Scientist: The surface this nanobody covers is a largely hydrophobic patch of strands and neighboring loops on a Lysobacter winged helix family transcriptional regulator, possibly a single domain of it.

The target sequence is: MGDLTLRTMTCPDPPLLVFDDIAIDLNGRRLLRAGEEQPLDPRAFAVLCLLARSPGQVFSPEEILDEVWGHRRVPPGAVGQIVGVLRAALGDDVHQPRYLHAVRGYGYRFDRPDG

The starting binder is: QVQLVESGGGLVQAGGSLRLSCAASGSIYRILGMGWYRQAPGKQRELVAAIYIGGILDYADSVKGRFTISRGNAKNTVYLQMNSLSVEDTAVYYCAAVSGSKGYYIINSNSFNYWGQGTQVTVSS

Co-folded model of the target and the binder:
């Protein structure tokens, strides 16, 4: 088995990220809000994991494509569309974001809630 | 300090059922997960089942389909329903919890930091 991206660097056990009413089951590939699973396709879930595992870090759309798609041959705005899907699944608001922030001119960032 | 009180252990015939309960009390800010571990004589303690905030469940392969973890109506209470018991299920069962402050958490098997005194489950053939 070859080295698979980020799995071998970080988690000897299945990690779970928890904040507010959100739980992200990284190994089960499930997002739950208020106890209810929020359906995400695999690429949307991978973008969520990339951002949420590195809170505070700004990722450019190109970096997100490189990490999640492994290439950049996608329709224009594909990353922005996925971020919109993630905001809906998290109950986030693009105008007063709690979790997913667009950093104009740079990319996207996940912020830790409540510090 | 969080204190965990288990109950419901005992002697049961193979094929039978038992229900364990655990209640957390004390200086509780936020319980992020509760679960059950077991330890048979001469063996290492192993996870049996856990329930985390958000309703995420984790079961050992050896108990899937036979055991069910659930939350009770009382806050910070969990139950373990154990069906189709066999002699291999004989062990001391420990309630465990992970508690934390406000904010963002990464939770894994090393996160359980509170433990009960344990309750004996003995399955006779």
């Amino acid at each position: 088995m070859g080295d698979l991206t980020l799995r071998t660097m970080t988690c000897p056990d299945p990690p779970l990220l928890v904040f507010d009413d959100i739980a992200i089951d990284l190994n089960g590939r499930r997002l739950l809000r208020a106890g209810e699973e929020q359906p995400l396709d695999p690429r949307a879930f991978a973008v969520l994991c990339l951002l949420a595992r590195s809170p505070g870090q700004v990722f450019s759309p190109e970096e997100i494509l490189d990490e999640v798609w492994g290439h950049r041959r996608v329709p224009p705005g594909a990353v922005g569309q996925i971020v919109g899907v993630l905001r809906a699944a998290l109950g986030d608001d693009v105008h007063q974001p709690r979790y997913l922030h667009a950093v104009r001119g740079y990319g996207y960032r996940f912020d830790r809630p409540d510090g | 300090q969080v204190q965990l009180v288990e109950s419901g252990g005992g002697l049961v015939q193979a094929g039978g059922s038992l229900r364990l309960s655990c209640a957390a009390s004390g200086s509780i800010y936020r319980i992020l997960g509760m679960g059950w571990y077991r330890q048979a004589p001469g063996k290492q303690r192993e996870l049996v089942a856990a329930i985390y905030i958000g309703g995420i469940l984790d079961y050992a392969d050896s108990v899937k389909g036979r055991f069910t973890i659930s939350r009770g109506n009382a806050k910070n209470t969990v139950y373990l329903q154990m069906n189709s018991l066999s002699v291999e299920d004989t062990a001391v069962y420990y309630c465990a919890a992970v508690s934390g402050s406000k904010g963002y958490y990464i939770i894994n098997s090393n996160s359980f930091n509170y433990w009960g005194q344990g309750t004996q489950v003995t399955v006779s053939s």

How do they meet?

Colleague: All the structures and outcomes here are computed, from predicted complexes judged at the interface, and none is measured. Numbering is sequential along each chain, not by an antibody scheme.

In the binder's CDR3, Y105 and I107 form backbone hydrogen bonds with target V18 and L16, pairing with that strand. Binder I107 also packs against both, and I106 against target L17. Binder Y104 sits among target L17, F19, F110, R112 and P113 and hydrogen-bonds to the target's A52 backbone. From CDR2, Y52 meets target L16, I53 meets target V18, and I56 covers target L16, D25 and L32. In CDR1, R30 bonds to the backbone of target D20.

Scientist: Does the first trial, G103S with N110V in CDR3, weaken binding?

Colleague: Yes, it is predicted to. Binder G103 only grazes target V18 and F19, and N110 has no steady partner. The variant cannot be placed confidently, so contacts don't explain the loss. The starting design remains the incumbent, our best so far.

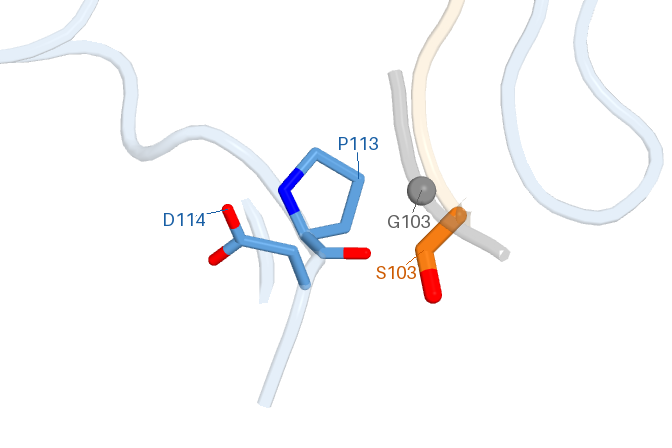
G103S near target P113 and D114, with the old side chain gray, the new one orange and target residues blue. These views use one predicted model apiece and draw its polar contacts as dashes; a bond that most other predictions lack is treated as absent in the text.

Scientist: Does binding get worse or better with L57Q, G103I and Y104W?

Colleague: Worse, the prediction says, with no reliable pose. Tryptophan is bulkier than binder Y104 and lacks its hydroxyl, so it may fit poorly between target F19 and P113, though the other edits could contribute.

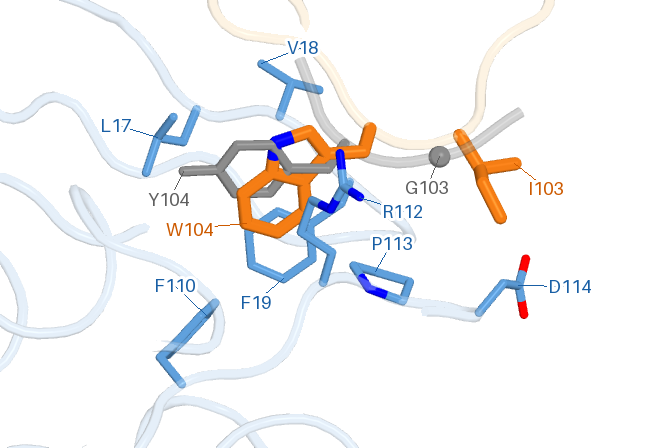
Y104W and G103I beside target L17, F19, F110 and P113.

Scientist: How should Y29F, I106V and S109E rank against the incumbent?

Colleague: Below it, as modelled. Valine trims the side chain resting on target L17, and glutamate brings a negative charge near target D13, while binder Y29 has no steady contact. Repulsion is plausible, but the pose is too uncertain to tell.

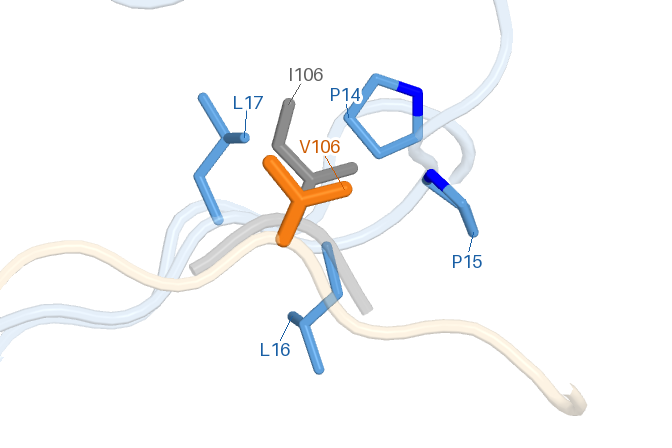
I106V beside target P15 and L17.

Scientist: Do Y104R, I107P and S111D weaken binding?

Colleague: Yes, predicted binding falls sharply, and no clear pose emerges. Proline lacks the amide hydrogen used in strand pairing, so it probably disrupts the link to target L16. Arginine also replaces a well-packed ring with a positive charge near target R112.

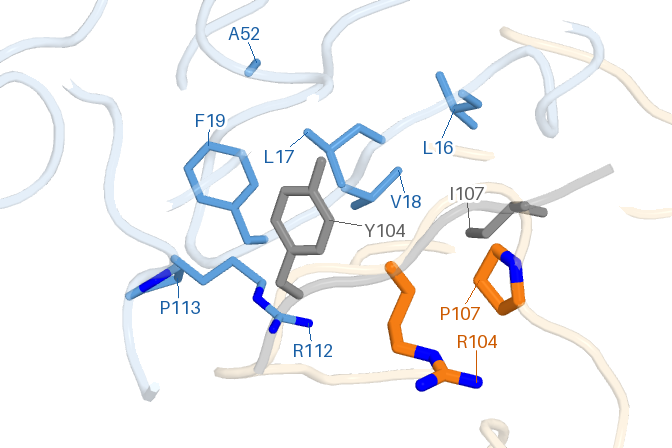
Y104R and I107P with target L16, V18, F19 and R112.

Scientist: Is binding worse or better with I53L and I107N?

Colleague: Worse, by prediction. Both binder isoleucines lie against target V18, and I107 also covers target L16. Polar asparagine should suit those greasy side chains poorly, but without a dependable pose I can't separate that from leucine's different shape.

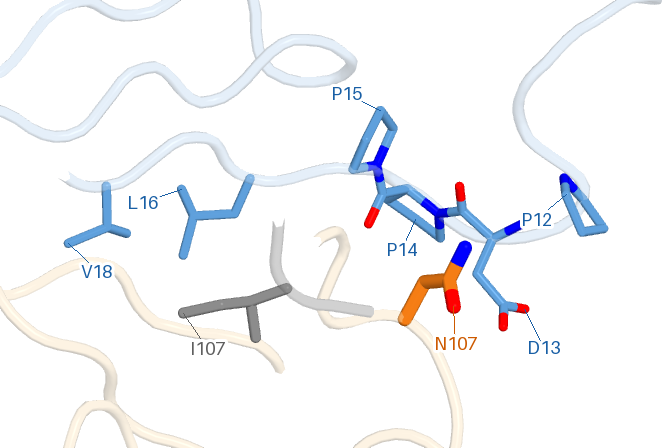
I107N laid onto the earlier design's pose, near target L16 and V18.

Scientist: Where does the trial with G103I, N108I and S109K rank?

Colleague: Far below the incumbent in predicted binding, with no settled placement. The original residues only brush the target, so lost contacts explain little. Replacing glycine with branched isoleucine might restrict the shape of CDR3.

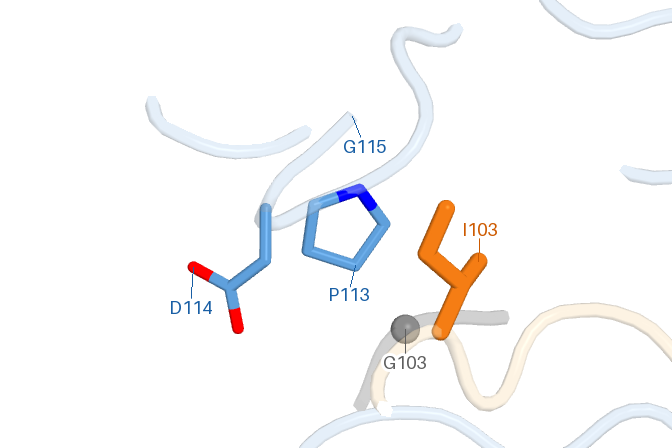
G103I laid onto the earlier design's pose, near target P113, D114 and G115.

Scientist: Do G54M and D58N, in CDR2, weaken binding?

Colleague: No, they are predicted to strengthen it. Binder G54 hardly reaches target L32 and G35, whereas the long, flexible methionine lies across target D21, I22, A23, L32 and G35. Binder N58 sheds a negative charge and hydrogen-bonds to target D13. The binder's S109 backbone also bonds to that aspartate, while its R30 loses the bond to target D20. Either edit could account for the gain, and both carry forward in the new incumbent.

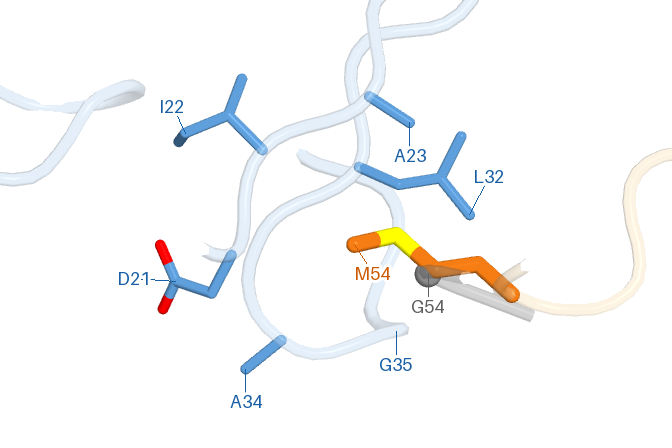
G54M among target D21, I22, A23, L32 and G35.

Scientist: Does binding get worse or better with Y105I, I106G and N110M?

Colleague: Much worse, in the prediction, and the pose is uncertain. Glycine removes the side chain resting on target P15 and L17 and may loosen the paired strand, just as the neighbor bonded to target V18 also changes.

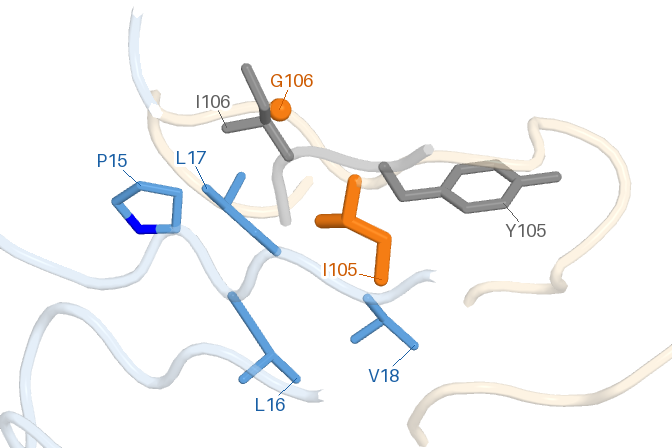
Y105I and I106G along target P15, L16, L17 and V18.

Scientist: How should Y52V with M54K rank?

Colleague: Far below the incumbent, as computed, with no trustworthy pose. Valine may fall short of target L16, which binder Y52 covers. Lysine puts a charge on the methionine's mostly nonpolar patch, despite target D21 nearby.

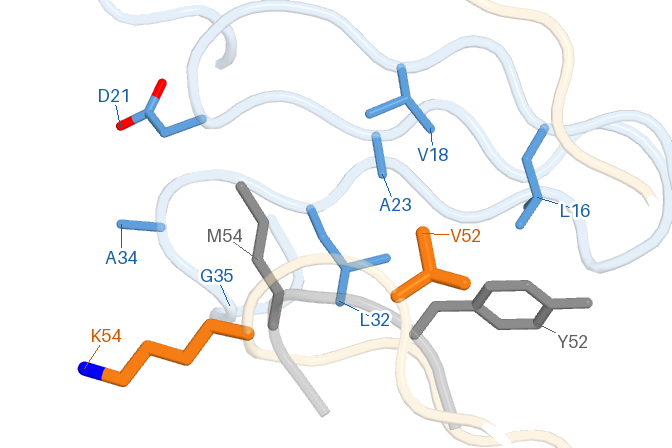
M54K and Y52V near target L16, D21, A23 and L32.

Scientist: Do M54W and N108F weaken binding?

Colleague: Yes, according to the model. Tryptophan touches target D21, A34 and G35 but gives up I22, A23 and L32, suggesting that the rigid ring cannot settle where methionine does. Binder F108 gains packing on target P15, while binder I107 leaves target V18 and binder S109 loses its backbone bond to target D13.

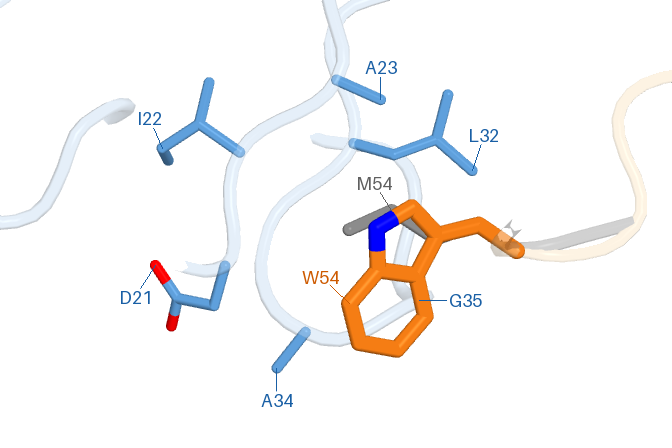
M54W beside target D21, L32, A34 and G35.

Scientist: Is binding worse or better with N58D and I106V?

Colleague: Most likely neither, as the predictions are about level, so the incumbent stays. Valine keeps the packing on target P15 and L17. Binder D58 loses the bond to target D13 and only skims target N27. Unless the edits offset each other, that bond seems to matter little.

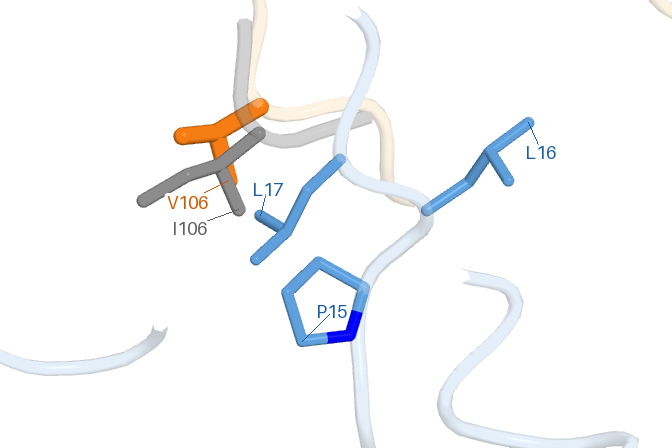
I106V against target P15, L16 and L17.

Scientist: Where do I56Y and Y105L rank?

Colleague: Far below the incumbent, by prediction. Binder I56 fits among target L16, D25 and L32, where tyrosine may be too large. Binder Y105 bonds through its backbone, which leucine could also do in principle, but no convincing pose shows which edit matters.

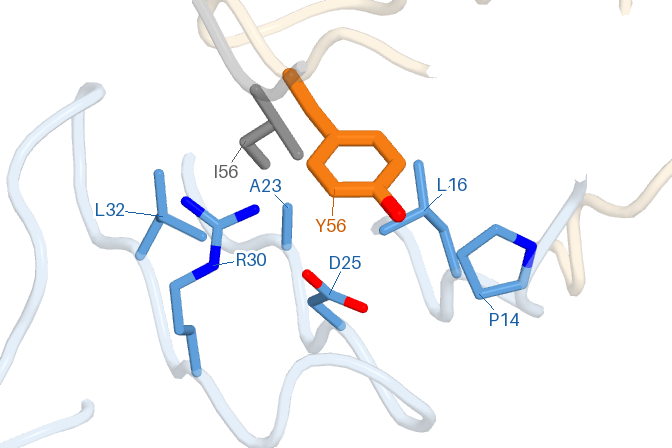
I56Y among target L16, D25, R30 and L32.

Scientist: Do R30T and N108F weaken binding?

Colleague: Yes, that is the expectation. Threonine gives up a faint contact with target D20. Binder F108 and I106 both gain packing on target P14, but binder S109 again loses its backbone bond to target D13. Phenylalanine may be unsettling that bond.

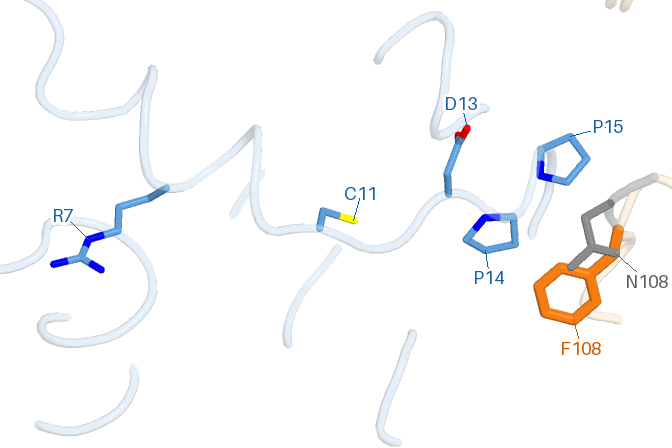
N108F near target D13, P14 and P15.

Scientist: Does binding get worse or better with M54I and N110G?

Colleague: Far worse, as modelled, and the placement is unreliable. Isoleucine is hydrophobic but shorter and branched, so it may not span target D21 to L32 as methionine does. Binder N110 has no steady contact, though glycine there could loosen CDR3.

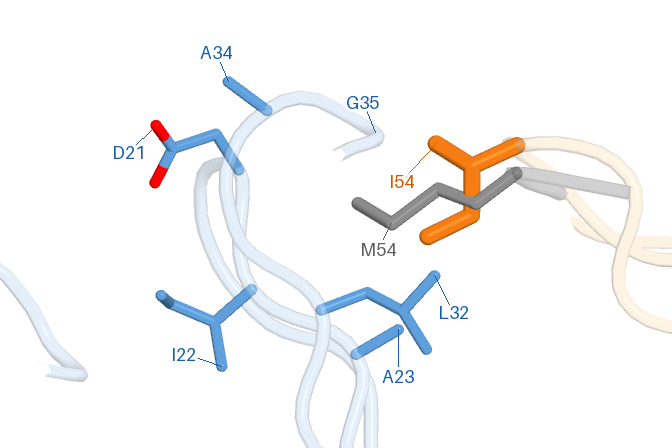
M54I beside target D21, A23, L32 and G35.

Scientist: How should S101G, I106V and N108Y rank?

Colleague: Far above the incumbent in predicted binding, so all three carry forward. Where binder N108 only brushes target D13 and P15, tyrosine packs against both. Its ring suits proline, and its hydroxyl may suit this polar loop better than bare phenylalanine does. Binder V106 keeps target P15 and L17, position 101 has no steady contact before or after, and binder I107 loses its packing on target V18. The tyrosine offers a plausible explanation, but this trial doesn't isolate it.

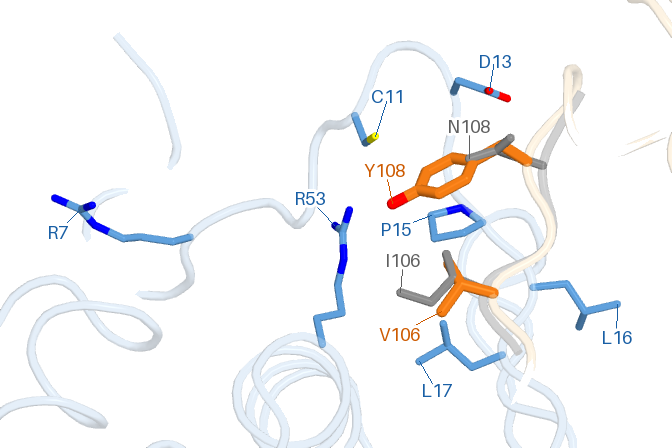
I106V and N108Y with target D13, P15 and L17.

Scientist: Do M54G and Y108D weaken this incumbent's binding?

Colleague: Yes, they are computed to. Glycine barely reaches target L32 and G35, and aspartate trades the ring's packing for a like charge near target D13. Binder V106 also leaves target P15. New contacts from binder Y104 to target P55 and binder I107 to target V18 apparently don't compensate.

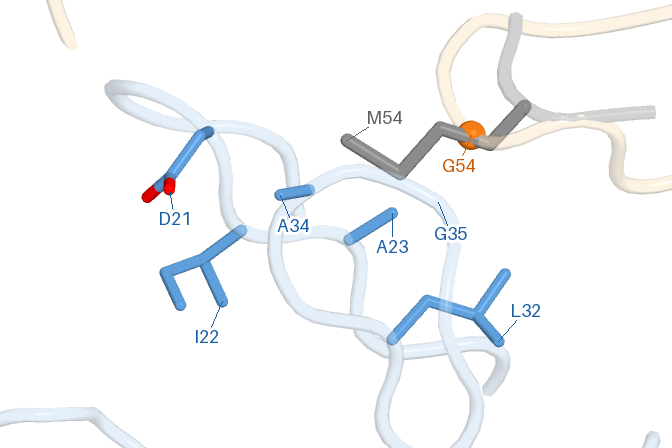
M54G near target A23, L32 and G35.

Scientist: Is binding worse or better with Y105W, V106Y and S109L?

Colleague: Much worse, the model suggests. Binder W105 keeps the backbone bond to target V18, and Y106 shifts from target P15 to P14 while keeping target L17. Leucine reaches target P15 but forfeits serine's backbone and side-chain bonds to target D13, a likely cost. Binder I56 also loses target D25, although binder I107 regains target V18.

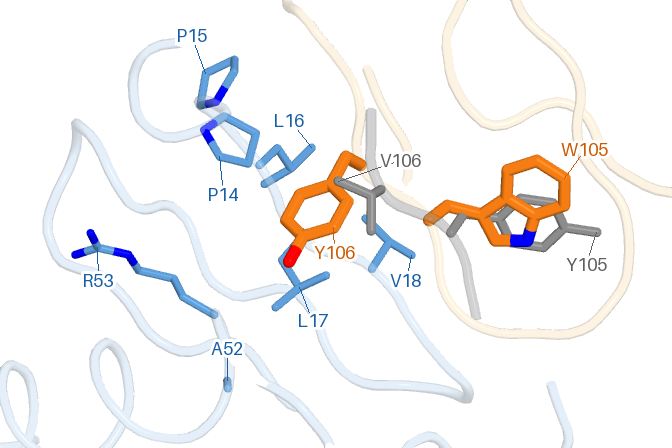
V106Y and Y105W along target P14, L17 and V18.

Scientist: Where does M54G with Y108N rank?

Colleague: Below the incumbent, as predicted. Both positions return to their starting residues, leaving only glancing contacts with target L32 and P15. Binder Y104 swaps target P113 for P55, and binder I107 regains target V18. This supports the methionine and tyrosine as a pair, without dividing the credit.

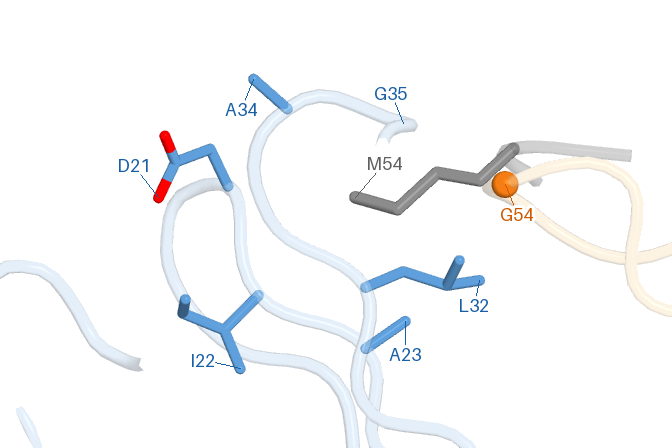
M54G beside target D21, A23 and L32.

Scientist: Do I56F and S109N weaken binding?

Colleague: Yes, greatly in the prediction, which finds no secure pose. A ring at binder position 56 may again crowd target L16 and L32, and asparagine may not reproduce serine's bonds to target D13.

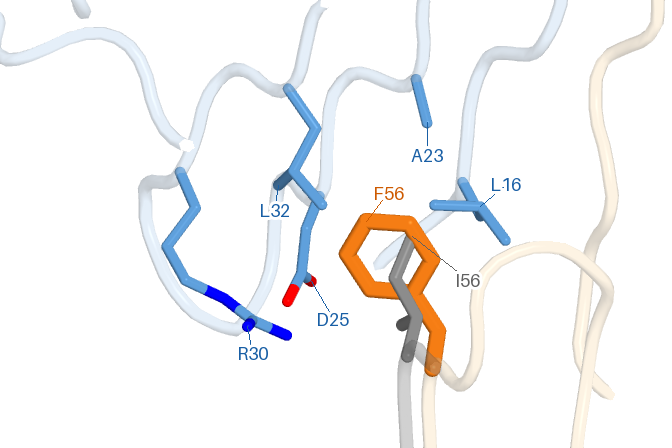
I56F among target L16, D25 and L32.

Scientist: Which design is best overall?

Colleague: The one carrying G54M, D58N, S101G, I106V and N108Y. Its predicted binding is far better than the start's, with moderate confidence in the interface.

Its sequence is: QVQLVESGGGLVQAGGSLRLSCAASGSIYRILGMGWYRQAPGKQRELVAAIYIMGILNYADSVKGRFTISRGNAKNTVYLQMNSLSVEDTAVYYCAAVSGGKGYYVIYSNSFNYWGQGTQVTVSS

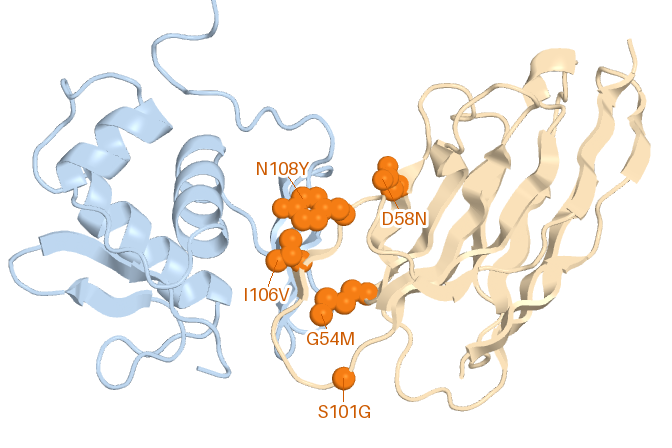
The whole final complex, with the target pale blue, the binder pale orange and side chains that differ from the start as orange spheres.

Scientist: What does this target want from a binder?

Colleague: The predictions favor a CDR3 whose positions 105 and 107 pair through their backbones with target V18 and L16. Around that strand, they favor binder Y104 against target F19, F110 and P113, valine or isoleucine at 106, and hydrophobic I107. Binder Y108 covers target D13 and P15, while the small, polar S109 bonds to that aspartate.

In CDR2, they favor Y52, I53 and I56 over the target's L16, V18 and L32, and flexible methionine at 54 across target D21 to A23 and on to L32 and G35. Binder N58, which ends up bonded to target N27, looks less critical.

They disfavor proline or glycine in the paired strand, rings at binder 56, and replacing binder G103, Y104, M54 or S109. Those edits all come in combination with others, so each warning is an inference.